A nanobody against an S1-like domain protein from Akkermansiaceae

The surface covered by this nanobody was a short helix, its flanking loops and a neighbouring patch of strands, on an S1-like domain-containing protein from Akkermansiaceae. It mixed exposed hydrophobic side chains with charged ones. All structures and binding outcomes described here were predicted by computer, and none was measured.

Target sequence: MKLYPYQTVQAVAVIAERIADTAFRATLPNGKTTVAFVEKKNAPLRDVLKPGDRVNVTICPADFDRARVDGLAE

Starting nanobody: QLQLVESGGGLVQAGGSMRLSCAASGSFSRNVWGWHRQAPGKQRELVAAIVGGKTHYDDSVKGRFTISRDNTKNTVYLQMNSLKVEDTAVYYCARITRISGVLRQYWGQGTQVTVSS

Predicted complex (target, then binder):
């Protein structure tokens, strides 16, 4: 997934369910659902994330349907 | 208190080898051990990890680095062979564990690895 850096938004998303080996359905702060992709550089998260876990994501404001997982939220 | 302490870093010539160790204190879930690195001016990146008996490596280190663990010593290792100048970075040990239902990532203080040409 490609995002435009100076048109992106960072947010905390809540994992809802796994939908693929590398992807989860998650809820954004505005209540909308997105597909949170876990890139290879964050591969350990693919195996440990469960519903309710909080992750930092980067999203394009024009495409809230996709988000990149950057790591665990604090 | 959960603590991670890295050791084994230092200066090495390109083509050389080095082994990093990371000892953990306290009680950890044994699901995830990892090594990350951060070169000057770059973001911290995953180097290698063990997750549920499965290993992951960054493409830039595959075939040169090996992650391993000793559960009886609560220690994870990174064997680094055929070192390149590009491997110069601060190396951090990381653990991911769930405490009271919350998934958390813990970091060591880091150990410097410098590869000279």
């Amino acid at each position: 997934m490609k995002l435009y850096p100076y048109q992106t938004v960072q947010a905390v998303a809540v994992i809802a369910e796994r939908i693929a080996d590398t992807a989860f359905r998650a809820t954004l702060p505005n209540g909308k659902t997105t597909v949170a992709f876990v890139e290879k550089k964050n591969a350990p998260l693919r195996d440990v994330l469960k519903p309710g876990d909080r992750v930092n994501v980067t999203i394009c404001p024009a495409d809230f349907d996709r988000a990149r997982v950057d790591g665990l939220a604090e | 208190q959960l603590q991670l302490v890295e050791s084994g870093g230092g200066l090495v010539q390109a083509g050389g080898s080095m082994r990093l160790s990371c000892a953990a204190s306290g009680s950890f879930s044994r699901n995830v051990w990892g090594w990350h690195r951060q070169a000057p001016g770059k973001q911290r990146e995953l180097v290698a990890a063990i997750v549920g008996g499965k290993t992951h490596y960054d493409d830039s280190v595959k075939g040169r680095f090996t992650i391993s663990r000793d559960n009886t010593k609560n220690t994870v290792y990174l064997q680094m062979n055929s070192l390149k100048v590009e491997d110069t970075a601060v190396y951090y040990c990381a653990r991911i564990t769930r405490i009271s239902g919350v998934l958390r990532q813990y970091w060591g203080q880091g150990t410097q690895v410098t590869v000279s040409s």

Residues are numbered sequentially along each chain, without an antibody numbering scheme. At the start, the binder's Val32, Leu46 and Val51 gathered around Pro44 of the target helix, and its His56 lay against target Ala43. Framework Asp59 paired with target Lys40, while CDR3 reached the strands. Each trial mutated the binder and was compared with the parent, meaning the best design up to that point.

1. With R98A, computed binding went down sharply. In the parent, Arg98 of CDR3 formed a salt bridge with target Asp53, donated a hydrogen bond to the backbone of target Val48, and lay along target Lys50 despite their shared positive charge. Alanine has neither the reach nor the polar groups for this, which probably explained why the variant could not be placed reliably on the target.

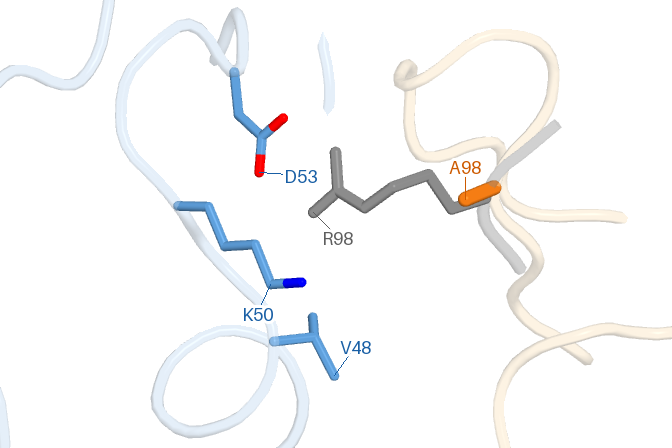
R98A laid onto the parent's pose near target Val48, Lys50 and Asp53, with the old side chain gray, the new one orange and target residues blue. These views use one predicted model apiece and draw its polar contacts as dashes; the text counts only contacts that most of the models share.

2. V51L left predicted affinity about where it was, and the parent was retained. Val51 in CDR2 had rested against target Pro44 and Asp47. Leucine kept only the Asp47 contact, while the binder's Lys54 also settled against that aspartate. The loss and the gain may have offset each other.

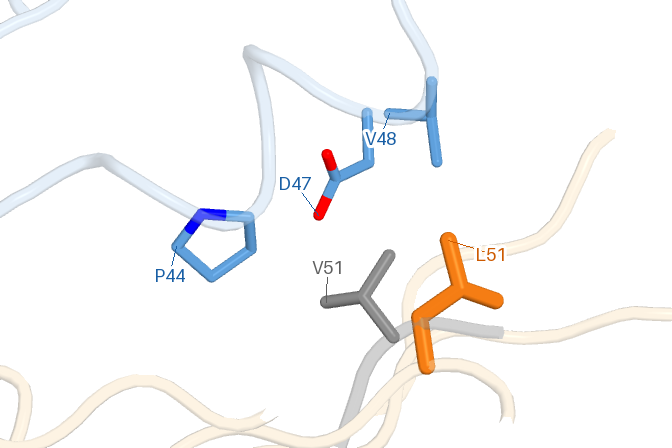
V51L beside target Pro44, Asp47 and Val48.

3. The R98W variant was predicted to bind far worse, and no dependable complex emerged. Tryptophan offered plenty of surface, but no positive charge for target Asp53 and a rigid ring in place of the flexible arm that had reached the target's Val48 backbone. Bulk alone apparently could not stand in for arginine.

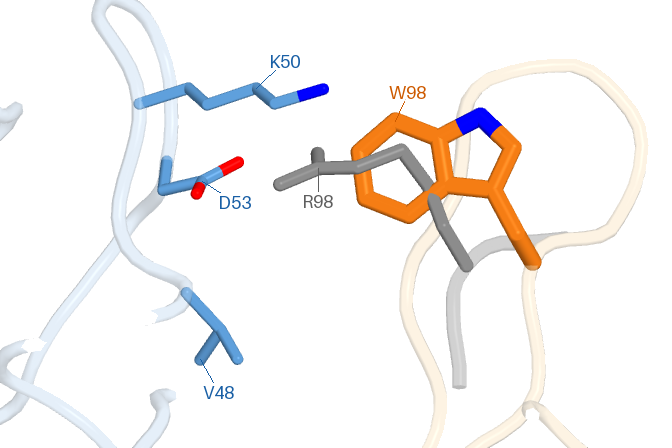
R98W laid onto the parent's pose, with target Val48, Lys50 and Asp53.

4. Y57V made little difference to computed binding and was not kept. This CDR2 tyrosine had only grazed target Lys40, and valine made no lasting contact with the target. The aromatic ring thus seemed to contribute little at this edge of the interface.

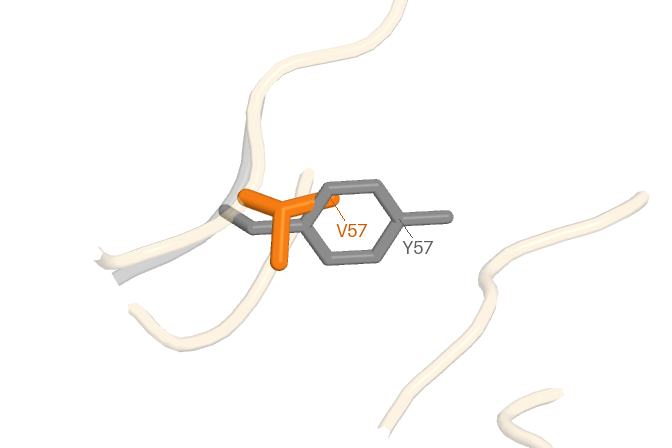
Y57V, with no target residue near enough to be drawn.

5. Predicted affinity fell steeply with L103M/R104W, leaving the binding geometry uncertain. In CDR3, Leu103 had nestled against target Val48, Asp53 and Leu72, whereas Arg104 merely brushed that same Leu72. Flexible methionine may have fitted the patch less well than branched leucine, or tryptophan may have disturbed the loop. The trial could not separate these possibilities.

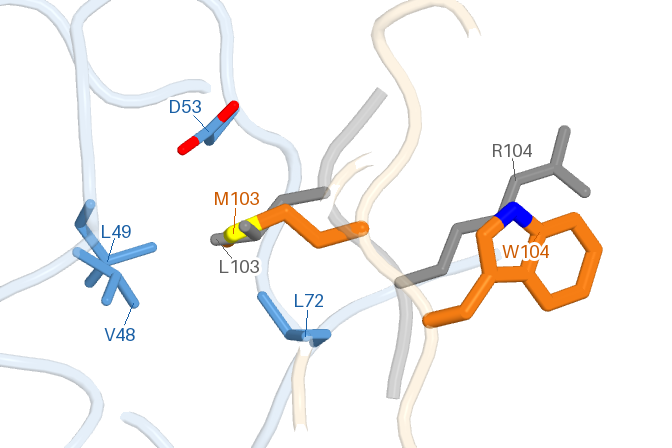
L103M/R104W with target Val48, Leu49, Asp53 and Leu72.

6. N31D/H56Y was predicted to boost binding, and the pair was carried forward. Position 31 in CDR1 had no persistent target contact before or after. In CDR2, His56 had touched only target Ala43, but tyrosine covered both Ala43 and Pro44 and hydrogen-bonded to target Asp47. Elsewhere, binder Val32 gained target Val48, while binder Leu46 and Val51 let go of target Lys41 and Pro44, respectively. The tyrosine looked the likelier cause, although neither mutation was tested alone.

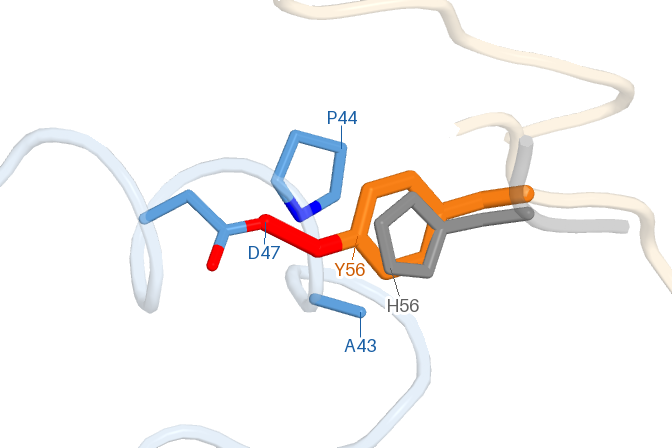
H56Y beside target Ala43, Pro44 and Asp47.

7. With R104S, computed binding held roughly steady, so the parent stayed. Serine skimmed target Leu72 just as arginine had. The long, charged side chain therefore appeared dispensable at this CDR3 position, although tolerance of a small residue did not settle whether the tryptophan of trial 5 had been harmful.

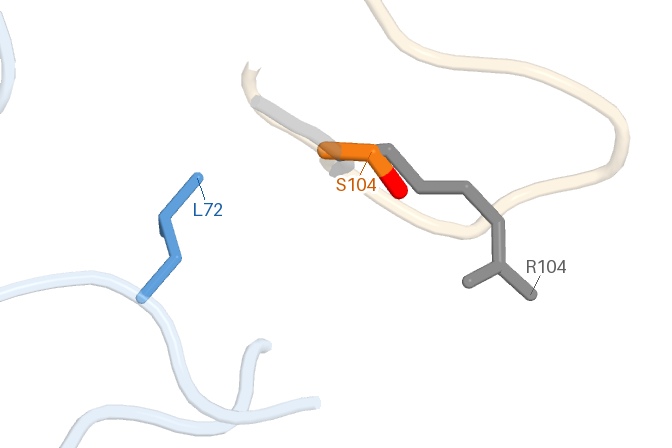
R104S next to target Leu72.

8. A49L was predicted to diminish binding severely. The binder's Ala49, at the base of CDR2, had pressed its methyl group against target Pro44. With leucine there, the nanobody had no well-defined position on the target. The simplest inference was that this spot had too little room for a larger side chain.

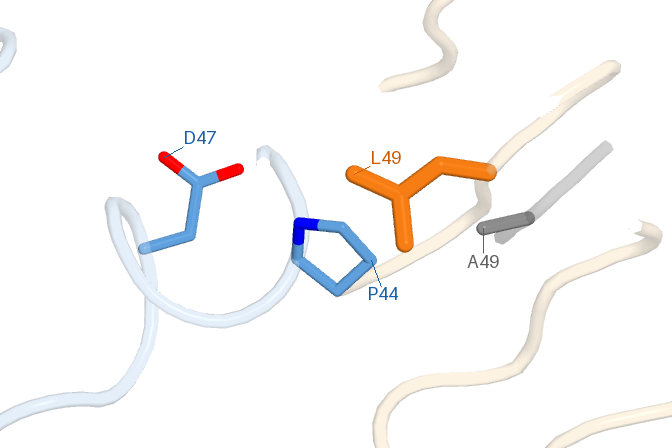
A49L with target Pro44 and Asp47.

9. The F28Y/S100R variant was predicted to bind about as well as the parent and was set aside. Neither position 28 in CDR1 nor position 100 in CDR3 engaged the target consistently, with either the old or the new residue. The added hydroxyl and positive charge seemingly found no partner.

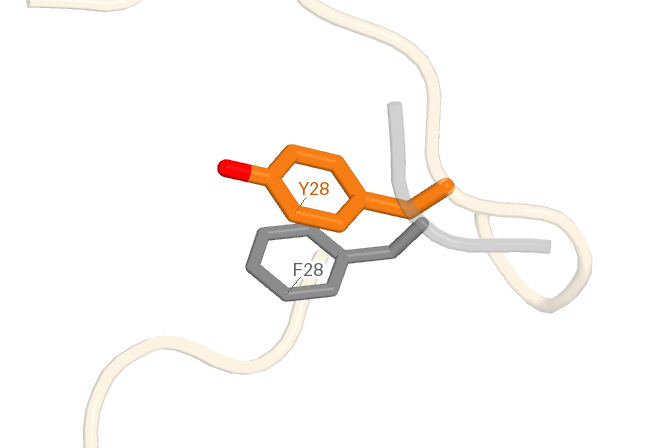
F28Y, with no target residue within drawing distance.

10. Computed binding went down with K54Y. In this parent, Lys54 of CDR2 formed a salt bridge with target Asp47. Tyrosine made only glancing contact with that aspartate, and the binder's Tyr56 also lost its packing against target Pro44. Removing the charge pair probably mattered, perhaps along with the disturbance to the neighbouring ring.

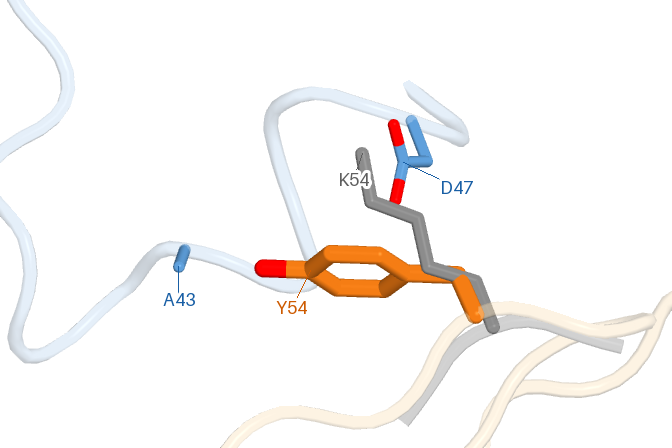
K54Y near target Ala43 and Asp47.

11. V51L was tried again, now alongside Asp31 and Tyr56, and predicted affinity rose, making this variant the parent. Valine had packed against target Asp47, whereas leucine only lightly touched target Asp47 and Val48, and binder Val32 lost its contact with the latter. These contacts did not explain the gain. Set beside trial 2, however, the result suggested that a mutation's value depended on the surrounding sequence.

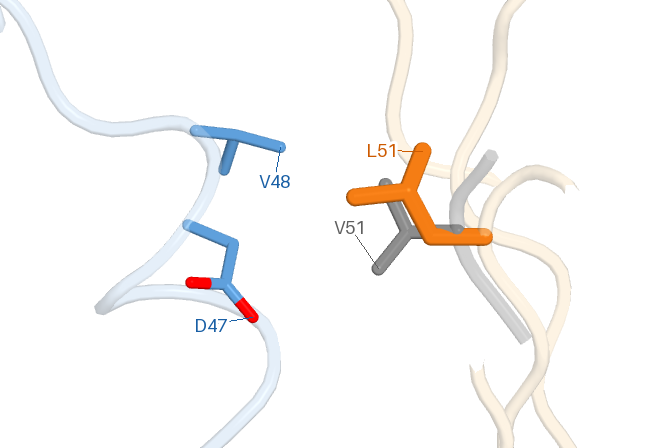
V51L beside target Asp47 and Val48.

12. The V32I variant was predicted to bind worse. Isoleucine at this CDR1 position kept valine's contact with target Pro44 and added target Val48, while binder Ile96 came to rest on target Leu72. The extra packing offered no clear explanation for the loss, and it showed that a more extensive interface need not be favoured.

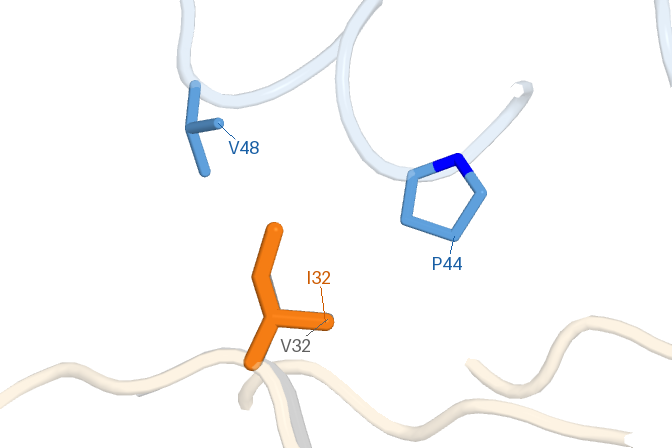
V32I with target Pro44 and Val48.

13. Y56E/R98Y sent computed binding far down, with no trustworthy bound arrangement. Glutamate replaced the ring that had covered target Ala43 and Pro44, bringing a negative charge to a position near target Asp47. Tyrosine at 98 could not preserve the salt bridge to target Asp53. Both could have hurt, though losing Arg98 alone had already been enough for a large drop.

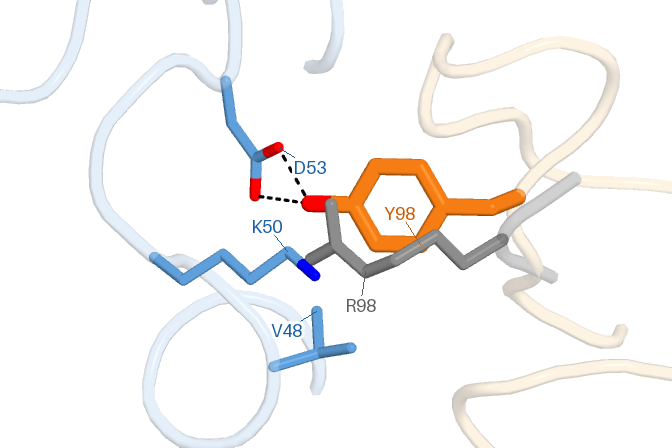
R98Y with target Val48, Lys50 and Asp53.

14. Predicted affinity fell with Y56R. Arginine still touched target Ala43 and formed a salt bridge with target Asp47, but it gave up target Pro44 and approached the target's positive Arg46. Binder Lys54 also lost its own bridge to Asp47, so one charge pair seemed merely to replace another. Binder Leu46 regained target Lys41, and binder Lys62 no longer sat near the like charge of target Lys40, but these changes evidently did not compensate.

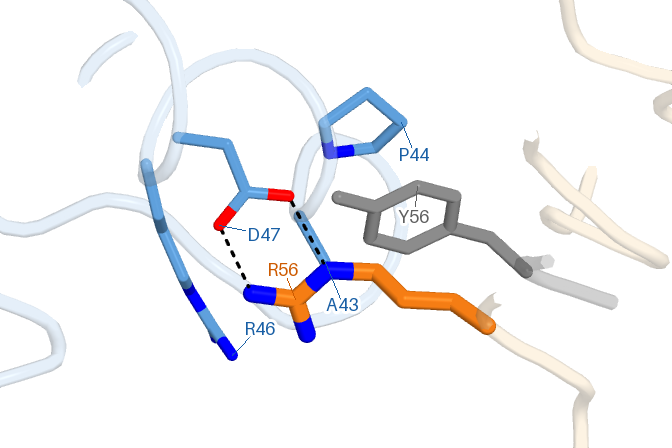
Y56R among target Ala43, Pro44, Arg46 and Asp47.

15. With W33M, computed binding went up, and the mutation joined the parent. Neither tryptophan nor methionine at this CDR1 position made a sustained contact with the target, so the contacts gave no explanation. An indirect effect on how the loop held its neighbour Val32 was conceivable, but remained a guess.

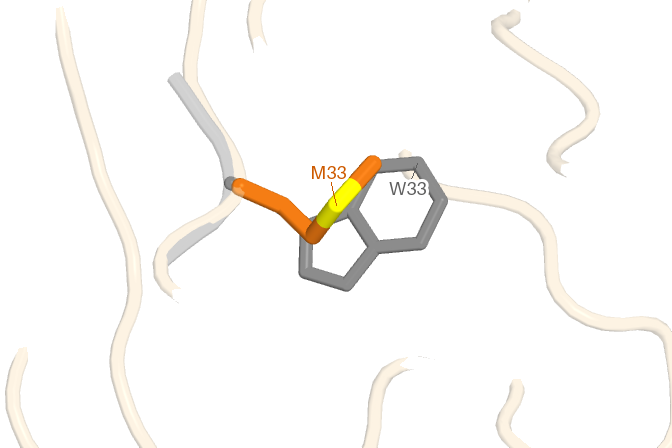
W33M, with no target residue close enough to appear.

16. R98N was predicted to diminish binding greatly, and the complex could no longer be modelled with confidence. Asparagine can donate hydrogen bonds, but it is short and neutral. As with the other replacements here, the likely problem was losing a side chain able to engage both the target's Val48 backbone and its Asp53 carboxylate.

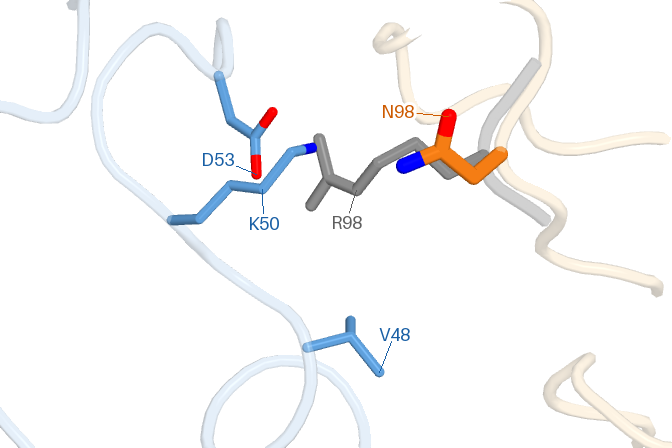
R98N near target Val48, Lys50 and Asp53.

17. The L51Y variant was predicted to bind worse. Where leucine had made only light contact, tyrosine lay against target Pro44 and Asp47 and hydrogen-bonded to the aspartate. Meanwhile, binder Tyr56 lost both its Pro44 packing and its Asp47 hydrogen bond, and picked up target Lys40. The two tyrosines appeared to compete for the same part of the helix.

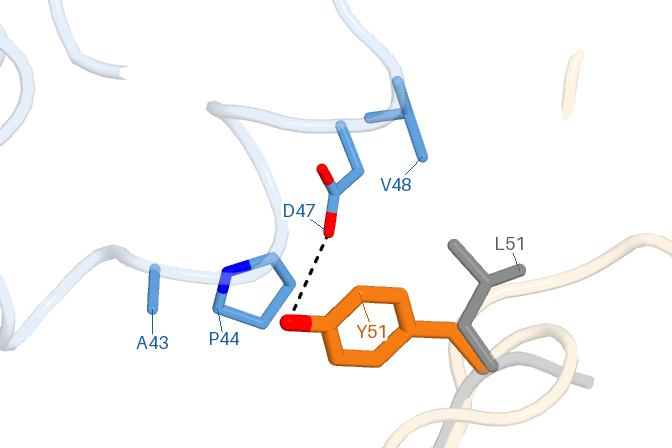
L51Y with target Ala43, Pro44, Asp47 and Val48.

18. For Y56D, predicted affinity fell. Aspartate lost the tyrosine's packing against target Ala43 and Pro44, and set a negative charge beside target Asp47, the former hydrogen-bond partner. Binder Lys54 gained packing against Asp47, but the missing ring and the repulsion probably outweighed it.

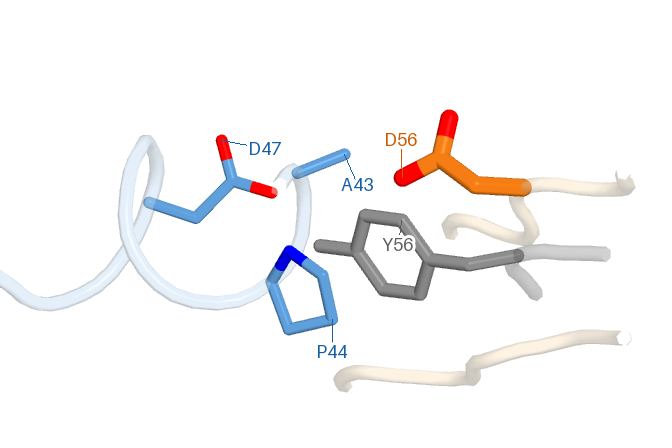
Y56D beside target Ala43, Pro44 and Asp47.

19. With L51T/Y56E, computed binding went down a long way. Threonine lost leucine's light touch on target Asp47 and Val48. Glutamate retained target Ala43 but neither the Pro44 packing nor the Asp47 hydrogen bond, although binder Ala49 gained contact with that proline. Together the mutations seemed to strip away much of CDR2's hold on the helix, and their separate shares were unknown.

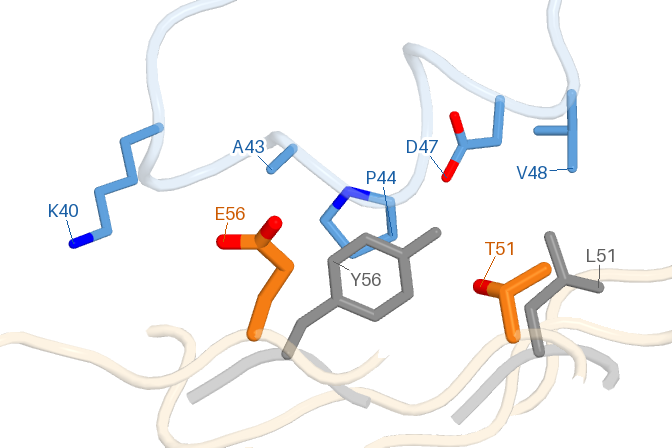
L51T/Y56E with target Lys40, Ala43, Pro44, Asp47 and Val48.

The best design overall came from trial 15 and carried N31D/W33M/V51L/H56Y. It was predicted to bind far better than the starting nanobody, with a confidently modelled interface.

Final nanobody: QLQLVESGGGLVQAGGSMRLSCAASGSFSRDVMGWHRQAPGKQRELVAAILGGKTYYDDSVKGRFTISRDNTKNTVYLQMNSLKVEDTAVYYCARITRISGVLRQYWGQGTQVTVSS

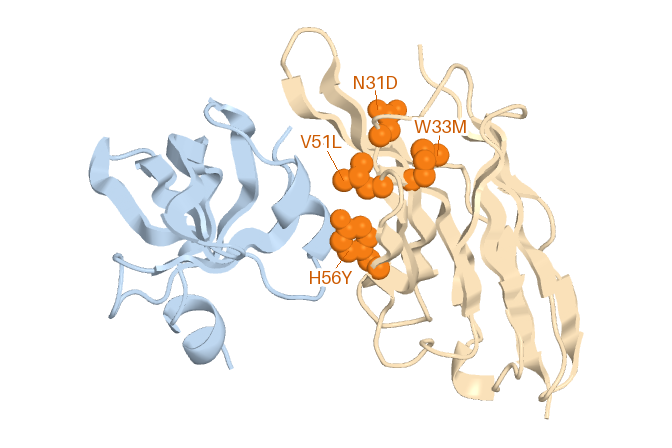
The whole final complex, with the target pale blue, the binder pale orange and the side chains that differ from the start as orange spheres.

The predictions favoured a binder that held both the target helix and the adjacent strands. On the strand side, they called for arginine at binder position 98, long and positive enough to engage target Asp53 and the Val48 backbone together. Binder Leu103 covered target Val48, Asp53 and Leu72, though its role was never isolated. On the helix, they favoured Tyr56, with its ring over target Ala43 and Pro44 and its hydrogen bond to target Asp47, and Lys54 as that aspartate's charge partner. The binder's Val32 and Leu46 supplied hydrophobic packing around the proline, while its untested Asp59 paired with target Lys40. Leu51 and Met33 were also preferred in this binder, for reasons the contacts did not reveal.

The predictions argued against replacing the binder's Arg98, putting either charge at position 56, trading Lys54 for tyrosine, or adding a rival ring at 51. They also disfavoured extra bulk at binder positions 32 and 49, where compact side chains suited the face of the target's Pro44.